# Nanobody variants against small ribosomal subunit protein uS9

The starting design is a 120-residue nanobody (VHH) that sits against strands, loops and a neighbouring helix of small ribosomal subunit protein uS9, mainly through CDR1. All structures and outcomes described here are computed, and none has been confirmed by experiment.

Target sequence: MAKDDRFIATGKRKRSVARVIILPGDGQISINDREIEEYFPRARHRTVVNSPLVATGYESNVNIKIRVHGGGISGQAGAVRHGIARALTEVDPELRPELKRRGFLTRDARAKERRKAGLKKARKRPQFSKR

Starting nanobody: QVQLVESGGGMVQPGGSLRLSCAASGFPFSFKDMSWVRRAPGKGPEWVSYIKLDGSEKIYADSVKGRFTISRDNAKNTLYLQMNSLKPEDTALYYCARNRGVSRTEFDYWGQGTQVTVSS

Residues are numbered sequentially along each chain, not by an antibody scheme. In CDR1, Phe31 lies in a largely nonpolar target patch around Phe7, Ile22 and Val91. Beside it, binder Pro28 rests on target Phe7 and Val91, binder Ser30 hydrogen-bonds to target Asp5, and binder Lys32 forms a salt bridge with target Asp92. Leu53 in CDR2 leans on target Asn61, while Asp108 in CDR3 lies near the like-charged target Glu94.

Each round alters the parent sequence, meaning the best design up to that point, and is compared with it.

## Round 1: V102S

Val102 in CDR3 only grazes target Gly57 and Asn61. With serine here, the nanobody is predicted to bind far better, and this variant becomes the parent sequence.

Ser102 hydrogen-bonds to the backbone of target Gly57 through both its hydroxyl and its main chain, and its main chain also bonds to target Asn61. The pose shifts, pairing binder Arg98 with target Asp92 and bringing binder Tyr109 against target Glu94. A small polar residue probably suits this loop's exposed backbone better than a branched hydrocarbon does.

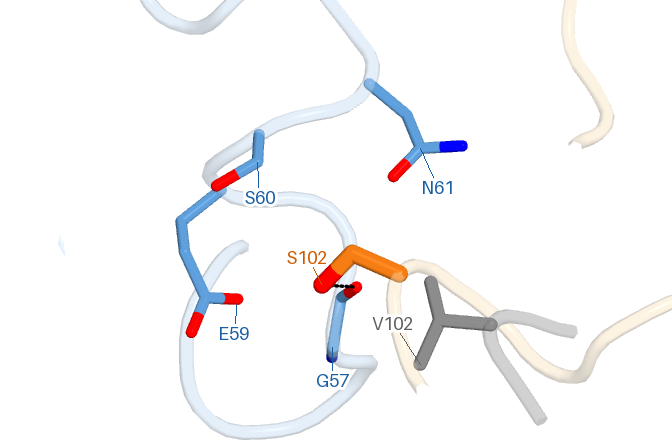
V102S, with the old side chain in gray, the new one in orange, and target Gly57, Glu59, Ser60 and Asn61 in blue. In every panel, a dashed line is a polar contact in that particular model; some don't hold up in repeat predictions, and the text doesn't count them.

## Round 2: S102T

Threonine adds a methyl group to binder Ser102, the partner of target Gly57 and Asn61. Predicted binding is reduced, so serine stays.

Thr102 rests on target Ser60 without the serine's hydrogen bonds. The nanobody shifts, separating its Pro28 from target Phe7 and its Arg98 from target Asp92. Threonine and valine both branch at the beta carbon, which may prevent a close approach to the loop.

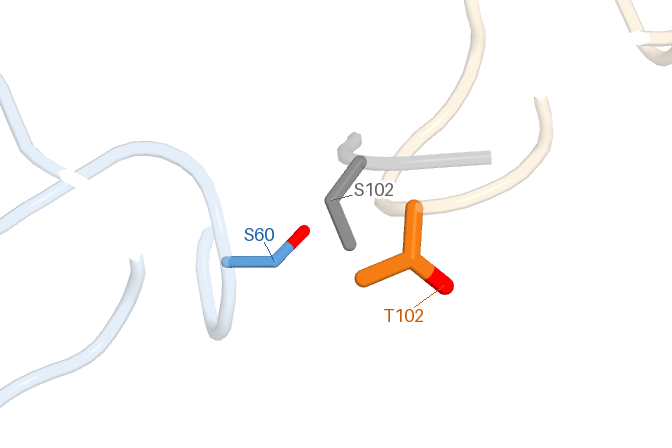
S102T beside target Ser60, with the old binder overlaid on the new pose.

## Round 3: G101F+Y109F

In CDR3, Gly101 lightly contacts target Gly57, Tyr58 and Asn61, while Tyr109 lies against target Glu94 and hydrogen-bonds to it. Changing both to phenylalanine is strongly disfavored by the calculation, and neither change is kept.

Phe101 reaches target Gly57, Tyr58 and Leu95, but Phe109 has no lasting contact. Binder Arg98 loses its salt bridge, and binder Ser102 its main-chain bond to target Gly57. Added bulk at 101 and the missing hydroxyl at 109 could both contribute.

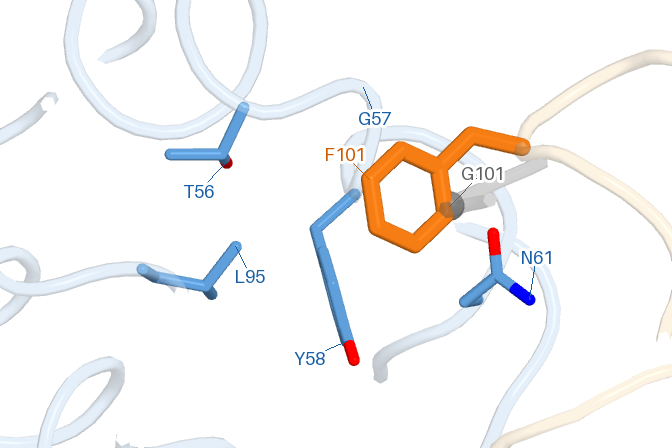
G101F with target Thr56, Gly57, Tyr58, Asn61 and Leu95.

## Round 4: G101H

Binder Gly101, at the edge of target Gly57, Tyr58 and Asn61, now changes alone to histidine. The variant is expected to be a weaker binder and is set aside.

His101 merely brushes target Gly57. The pose moves, and binder Arg98 and Ser102 lose the same interactions as in the previous round. Glycine's small size or backbone freedom probably helps seat the adjacent serine.

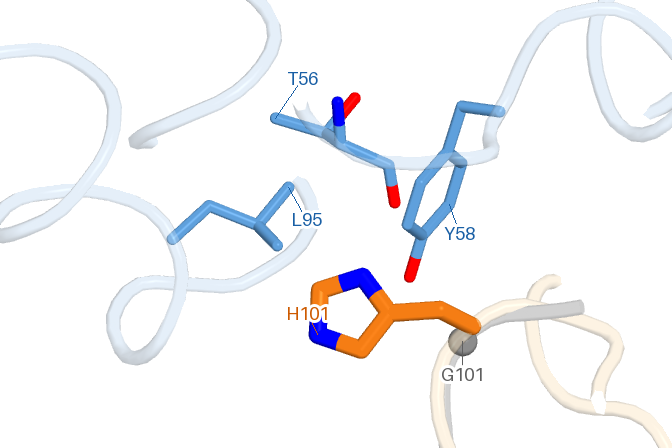
G101H with target Thr56, Tyr58 and Leu95, the old binder superimposed on the new pose.

## Round 5: P28T+D33N

Both changes fall in CDR1, where Pro28 rests on target Phe7 and Val91 and Asp33 hardly reaches target Asn61. Predicted binding is essentially unchanged, and the parent sequence is retained.

Thr28 lies against target Asp5 and Phe7, and Asn33 is as peripheral as the aspartate. Both positions seem tolerant of these changes, although opposing effects could cancel.

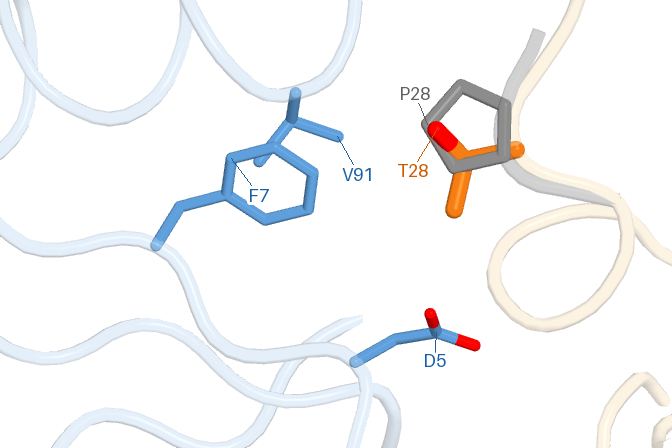
P28T with target Asp5, Phe7 and Val91.

## Round 6: K52D

This change reverses the charge of Lys52 in CDR2, which makes only glancing contact with target Ser60. The variant is predicted to bind far worse and is dropped.

No reliable pose emerges, and the lysine's slight contact does not explain so large an effect. One possibility is repulsion from acidic target residues in the nearby loops, such as Asp26 and Glu59.

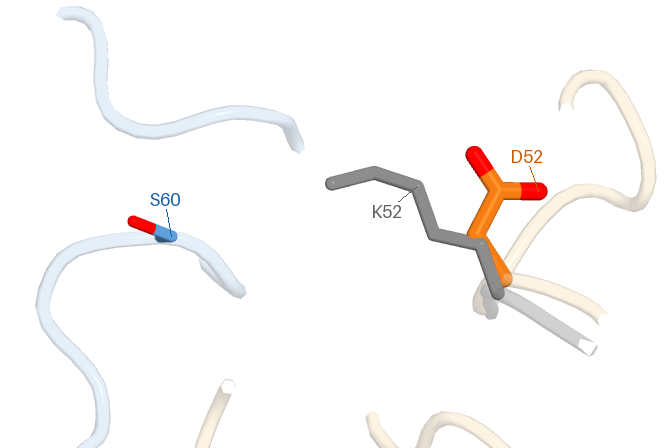
K52D beside target Ser60.

## Round 7: F31K

Lysine replaces binder Phe31, which nestles among target Asp5, Phe7, Ile22, Leu23, Pro24, Val62 and Val91 and bonds through its backbone to target Asn61. Predicted binding is sharply reduced, and phenylalanine stays.

The nanobody can no longer be placed with confidence. The change likely removes central packing while asking a mostly nonpolar patch to bury a charge.

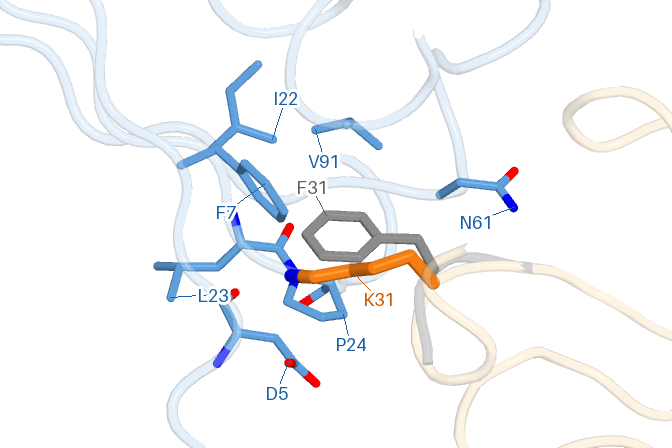
F31K laid onto the parent's pose, with target Asp5, Phe7, Ile22, Leu23, Pro24, Asn61 and Val91.

## Round 8: R98N

Arg98 in CDR3 forms a salt bridge with target Asp92. With asparagine in its place, predicted binding is about the same, and the parent sequence keeps arginine.

Asn98 has no persistent target partner. In the shifted pose, binder Pro28 trades target Phe7 for Asp92, and binder Lys32 loses its links to target Tyr58 and Asp92. These salt bridges therefore seem dispensable, perhaps because exposed charges interact nearly as well with water.

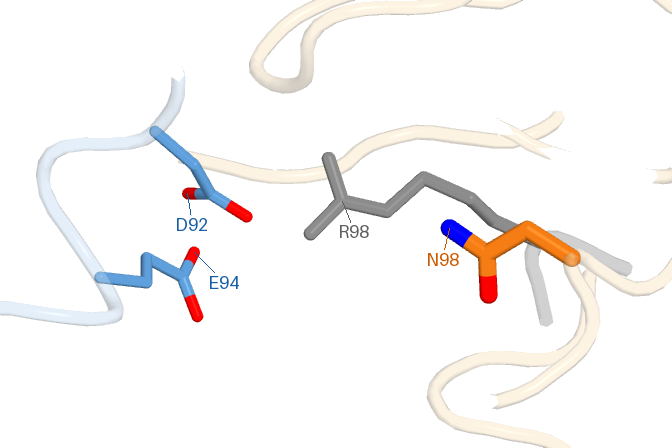
R98N with target Asp92 and Glu94.

## Round 9: F31Y

Tyrosine adds a hydroxyl to binder Phe31, within the patch around target Phe7, Ile22 and Val91. The calculation has no clear preference, so the change is not carried forward.

Despite a shift in pose, Tyr31 keeps the same packing partners and adds hydrogen bonds to the backbone of target Asp5 and Ile22. The ring appears to be what matters, and the new bonds may only repay the cost of taking the hydroxyl out of water.

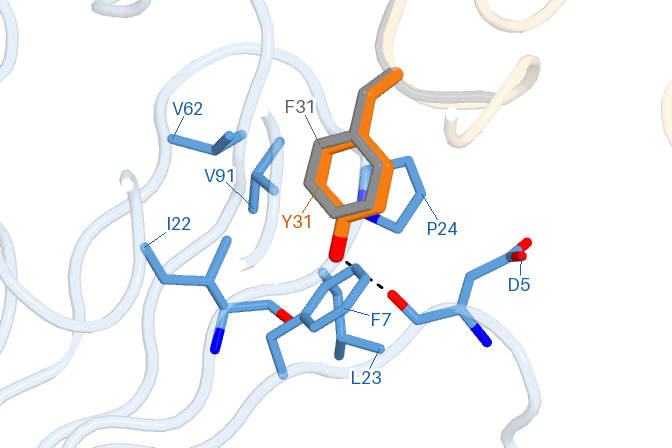
F31Y with target Asp5, Phe7, Ile22, Leu23, Pro24, Val62 and Val91, the old binder overlaid on the new pose.

## Round 10: G101H+Y109K

Histidine again replaces binder Gly101 near target Gly57, Tyr58 and Asn61, while lysine replaces binder Tyr109, the partner of target Glu94. The pair is disfavored by the calculation and is not kept.

His101 lies against target Gly57, but binder Ser102 loses its bonds to that residue and binder Arg98 its salt bridge. Lys109 forms no stable pair with target Glu94 despite the opposite charge. Since G101H is unfavorable alone, the lysine's share is unclear.

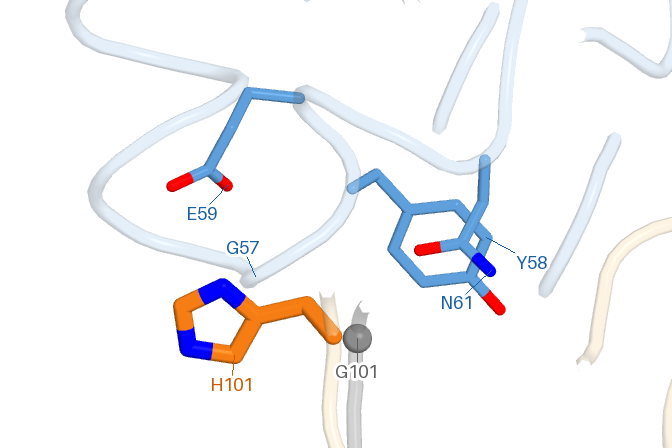
G101H with target Gly57, Tyr58, Glu59 and Asn61, the old binder aligned to the new pose.

## Round 11: F31V

Valine offers a smaller nonpolar side chain where binder Phe31 spans target Phe7, Pro24, Val62 and their neighbours. This variant is expected to be a much weaker binder and is discarded.

Its placement on the target is uncertain. Hydrophobicity alone seems insufficient, as valine is probably too short to cover the patch.

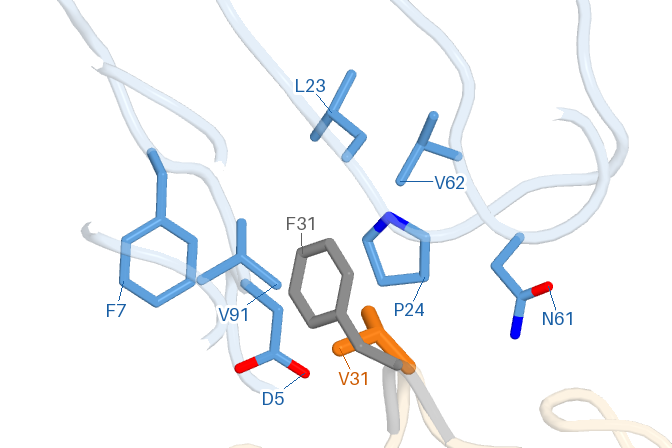
F31V laid onto the parent's pose, with target Asp5, Phe7, Leu23, Pro24, Asn61, Val62 and Val91.

## Round 12: F31G

Glycine removes the side chain of binder Phe31 from that same target patch. Predicted binding is greatly reduced, and the parent sequence stands.

Again no dependable pose results, consistent with the ring anchoring the interface. Glycine may also loosen CDR1.

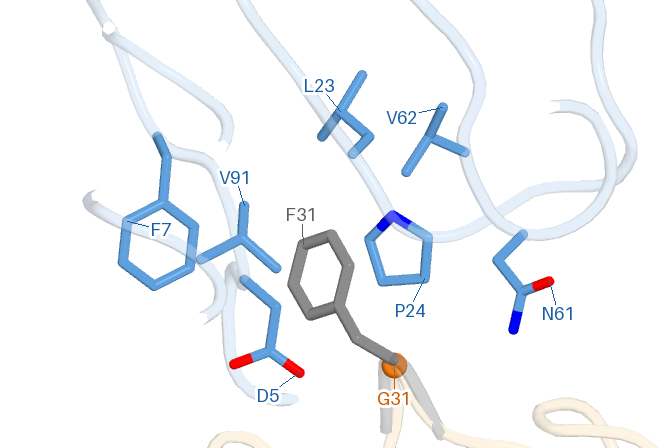
F31G placed on the parent's pose, with target Asp5, Phe7, Leu23, Pro24, Asn61, Val62 and Val91.

## Round 13: K52R

Arginine preserves the charge of binder Lys52, which just skims target Ser60. The variant is predicted to bind better and becomes the parent sequence.

The pose adjusts, and Arg52 hydrogen-bonds to target Asn61 and to the backbone of target Gly25 and Ser60. Its longer reach and broad guanidinium group probably let it bridge loops that lysine does not.

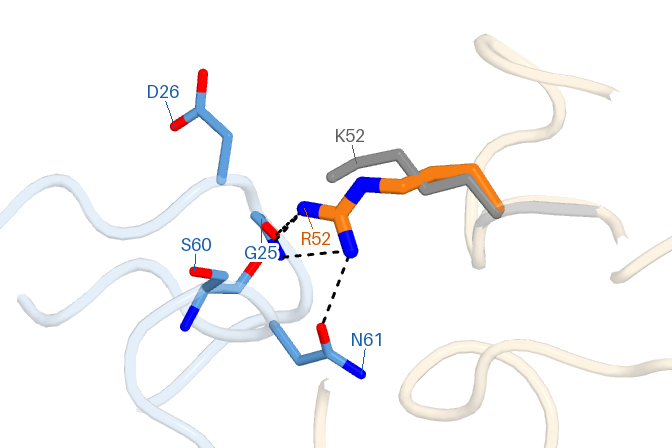
K52R with target Gly25, Asp26, Ser60 and Asn61, the old binder overlaid on the new pose.

## Round 14: D33N+T105G

Binder Asp33 is in marginal contact with target Asn61, as is Thr105 of CDR3 with target Pro126 and Gln127. With asparagine and glycine respectively, predicted binding is improved, and both changes enter the parent sequence.

Asn33 still only grazes target Asn61, and Gly105 makes no consistent contact. Binder Arg52 loses its bond to target Asn61, and binder Ser102 a bond to the backbone of target Ser60. The contacts do not explain the gain, and neither change is tested alone.

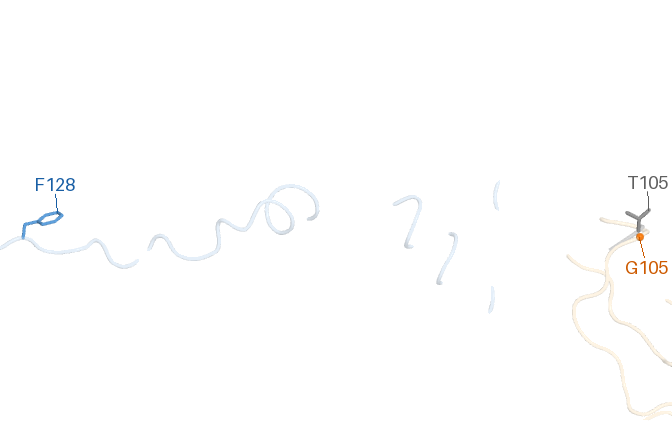
T105G with target Phe128.

## Round 15: F31M+L53T

Methionine replaces binder Phe31 in the nonpolar patch, and threonine replaces binder Leu53, which lies on target Pro24 and Asn61. The combination is predicted to bind worse and is not adopted.

Met31 keeps most of the ring's packing partners but loses target Asp5 and the backbone bond to target Asn61. Thr53 retains leucine's partners and bonds to the backbone of target Gly25 and Asn61. Binder Lys32 and Asp54 gain packing, but binder Pro28 leaves target Val91 and binder Arg52 loses its bonds to the target backbone. Loss of the ring, disturbance of CDR2 or both may be responsible.

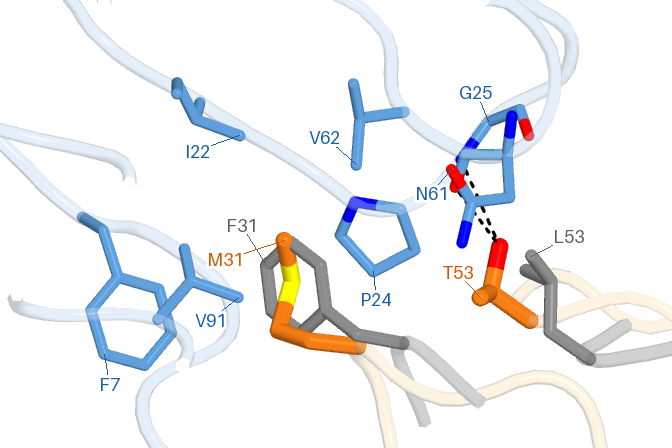
F31M+L53T with target Phe7, Ile22, Pro24, Gly25, Asn61, Val62 and Val91.

## Round 16: L53Y

Binder Leu53, against target Pro24 and Asn61, changes to the larger tyrosine. This is strongly disfavored by the calculation, and leucine remains.

Tyr53 lies on target Pro24 and Gly25, while binder Arg52 loses its bond to that glycine. In CDR1, Pro28 parts from target Phe7 and Phe31 from target Ile22. The bulky ring probably pushes neighbouring contacts out of place.

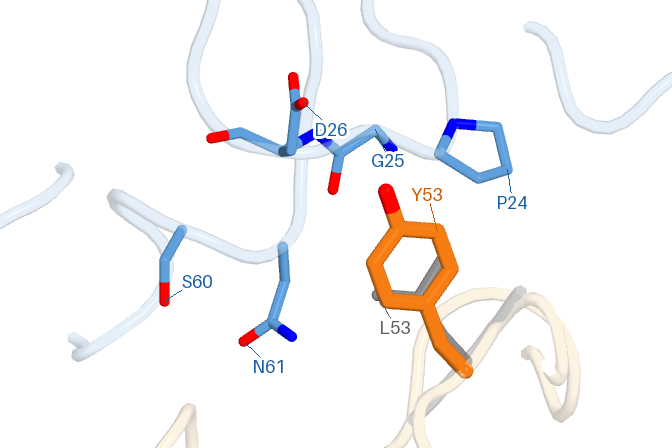
L53Y with target Pro24, Gly25, Asp26, Ser60 and Asn61.

## Final design: D33N+K52R+V102S+T105G

The best design of the series is the parent sequence from round 14. It is predicted to bind far better than the start, with a confidently modelled interface.

Final sequence: QVQLVESGGGMVQPGGSLRLSCAASGFPFSFKNMSWVRRAPGKGPEWVSYIRLDGSEKIYADSVKGRFTISRDNAKNTLYLQMNSLKPEDTALYYCARNRGSSRGEFDYWGQGTQVTVSS

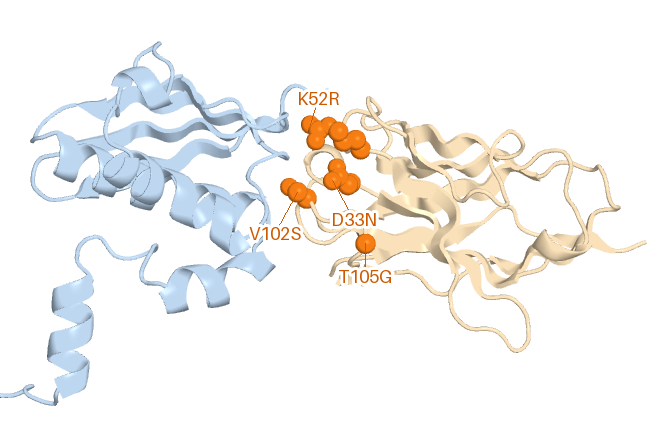
The whole final complex, with the target in pale blue, the binder in pale orange and side chains that differ from the start as orange spheres.

The predictions favor an aromatic anchor, phenylalanine or tyrosine, at binder position 31, filling the patch around target Phe7, Ile22, Pro24, Val62 and Val91. Around it they favor hydrogen bonds to the target's loop backbone: from binder Ser102 to target Gly57, and from binder Arg52 to target Gly25 and Ser60. The preferred neighbours of these binder residues are glycine at 101 and leucine at 53.

Binder Tyr109 against target Glu94 is a reasonable residue to keep, as is the binder pair Asn33 and Gly105, although their individual contributions are unresolved. Binder positions 28 and 98 appear more forgiving. The predictions disfavor lysine or small residues at 31, aspartate at 52, a bulky ring at 53 or 101, and beta-branched residues at 102.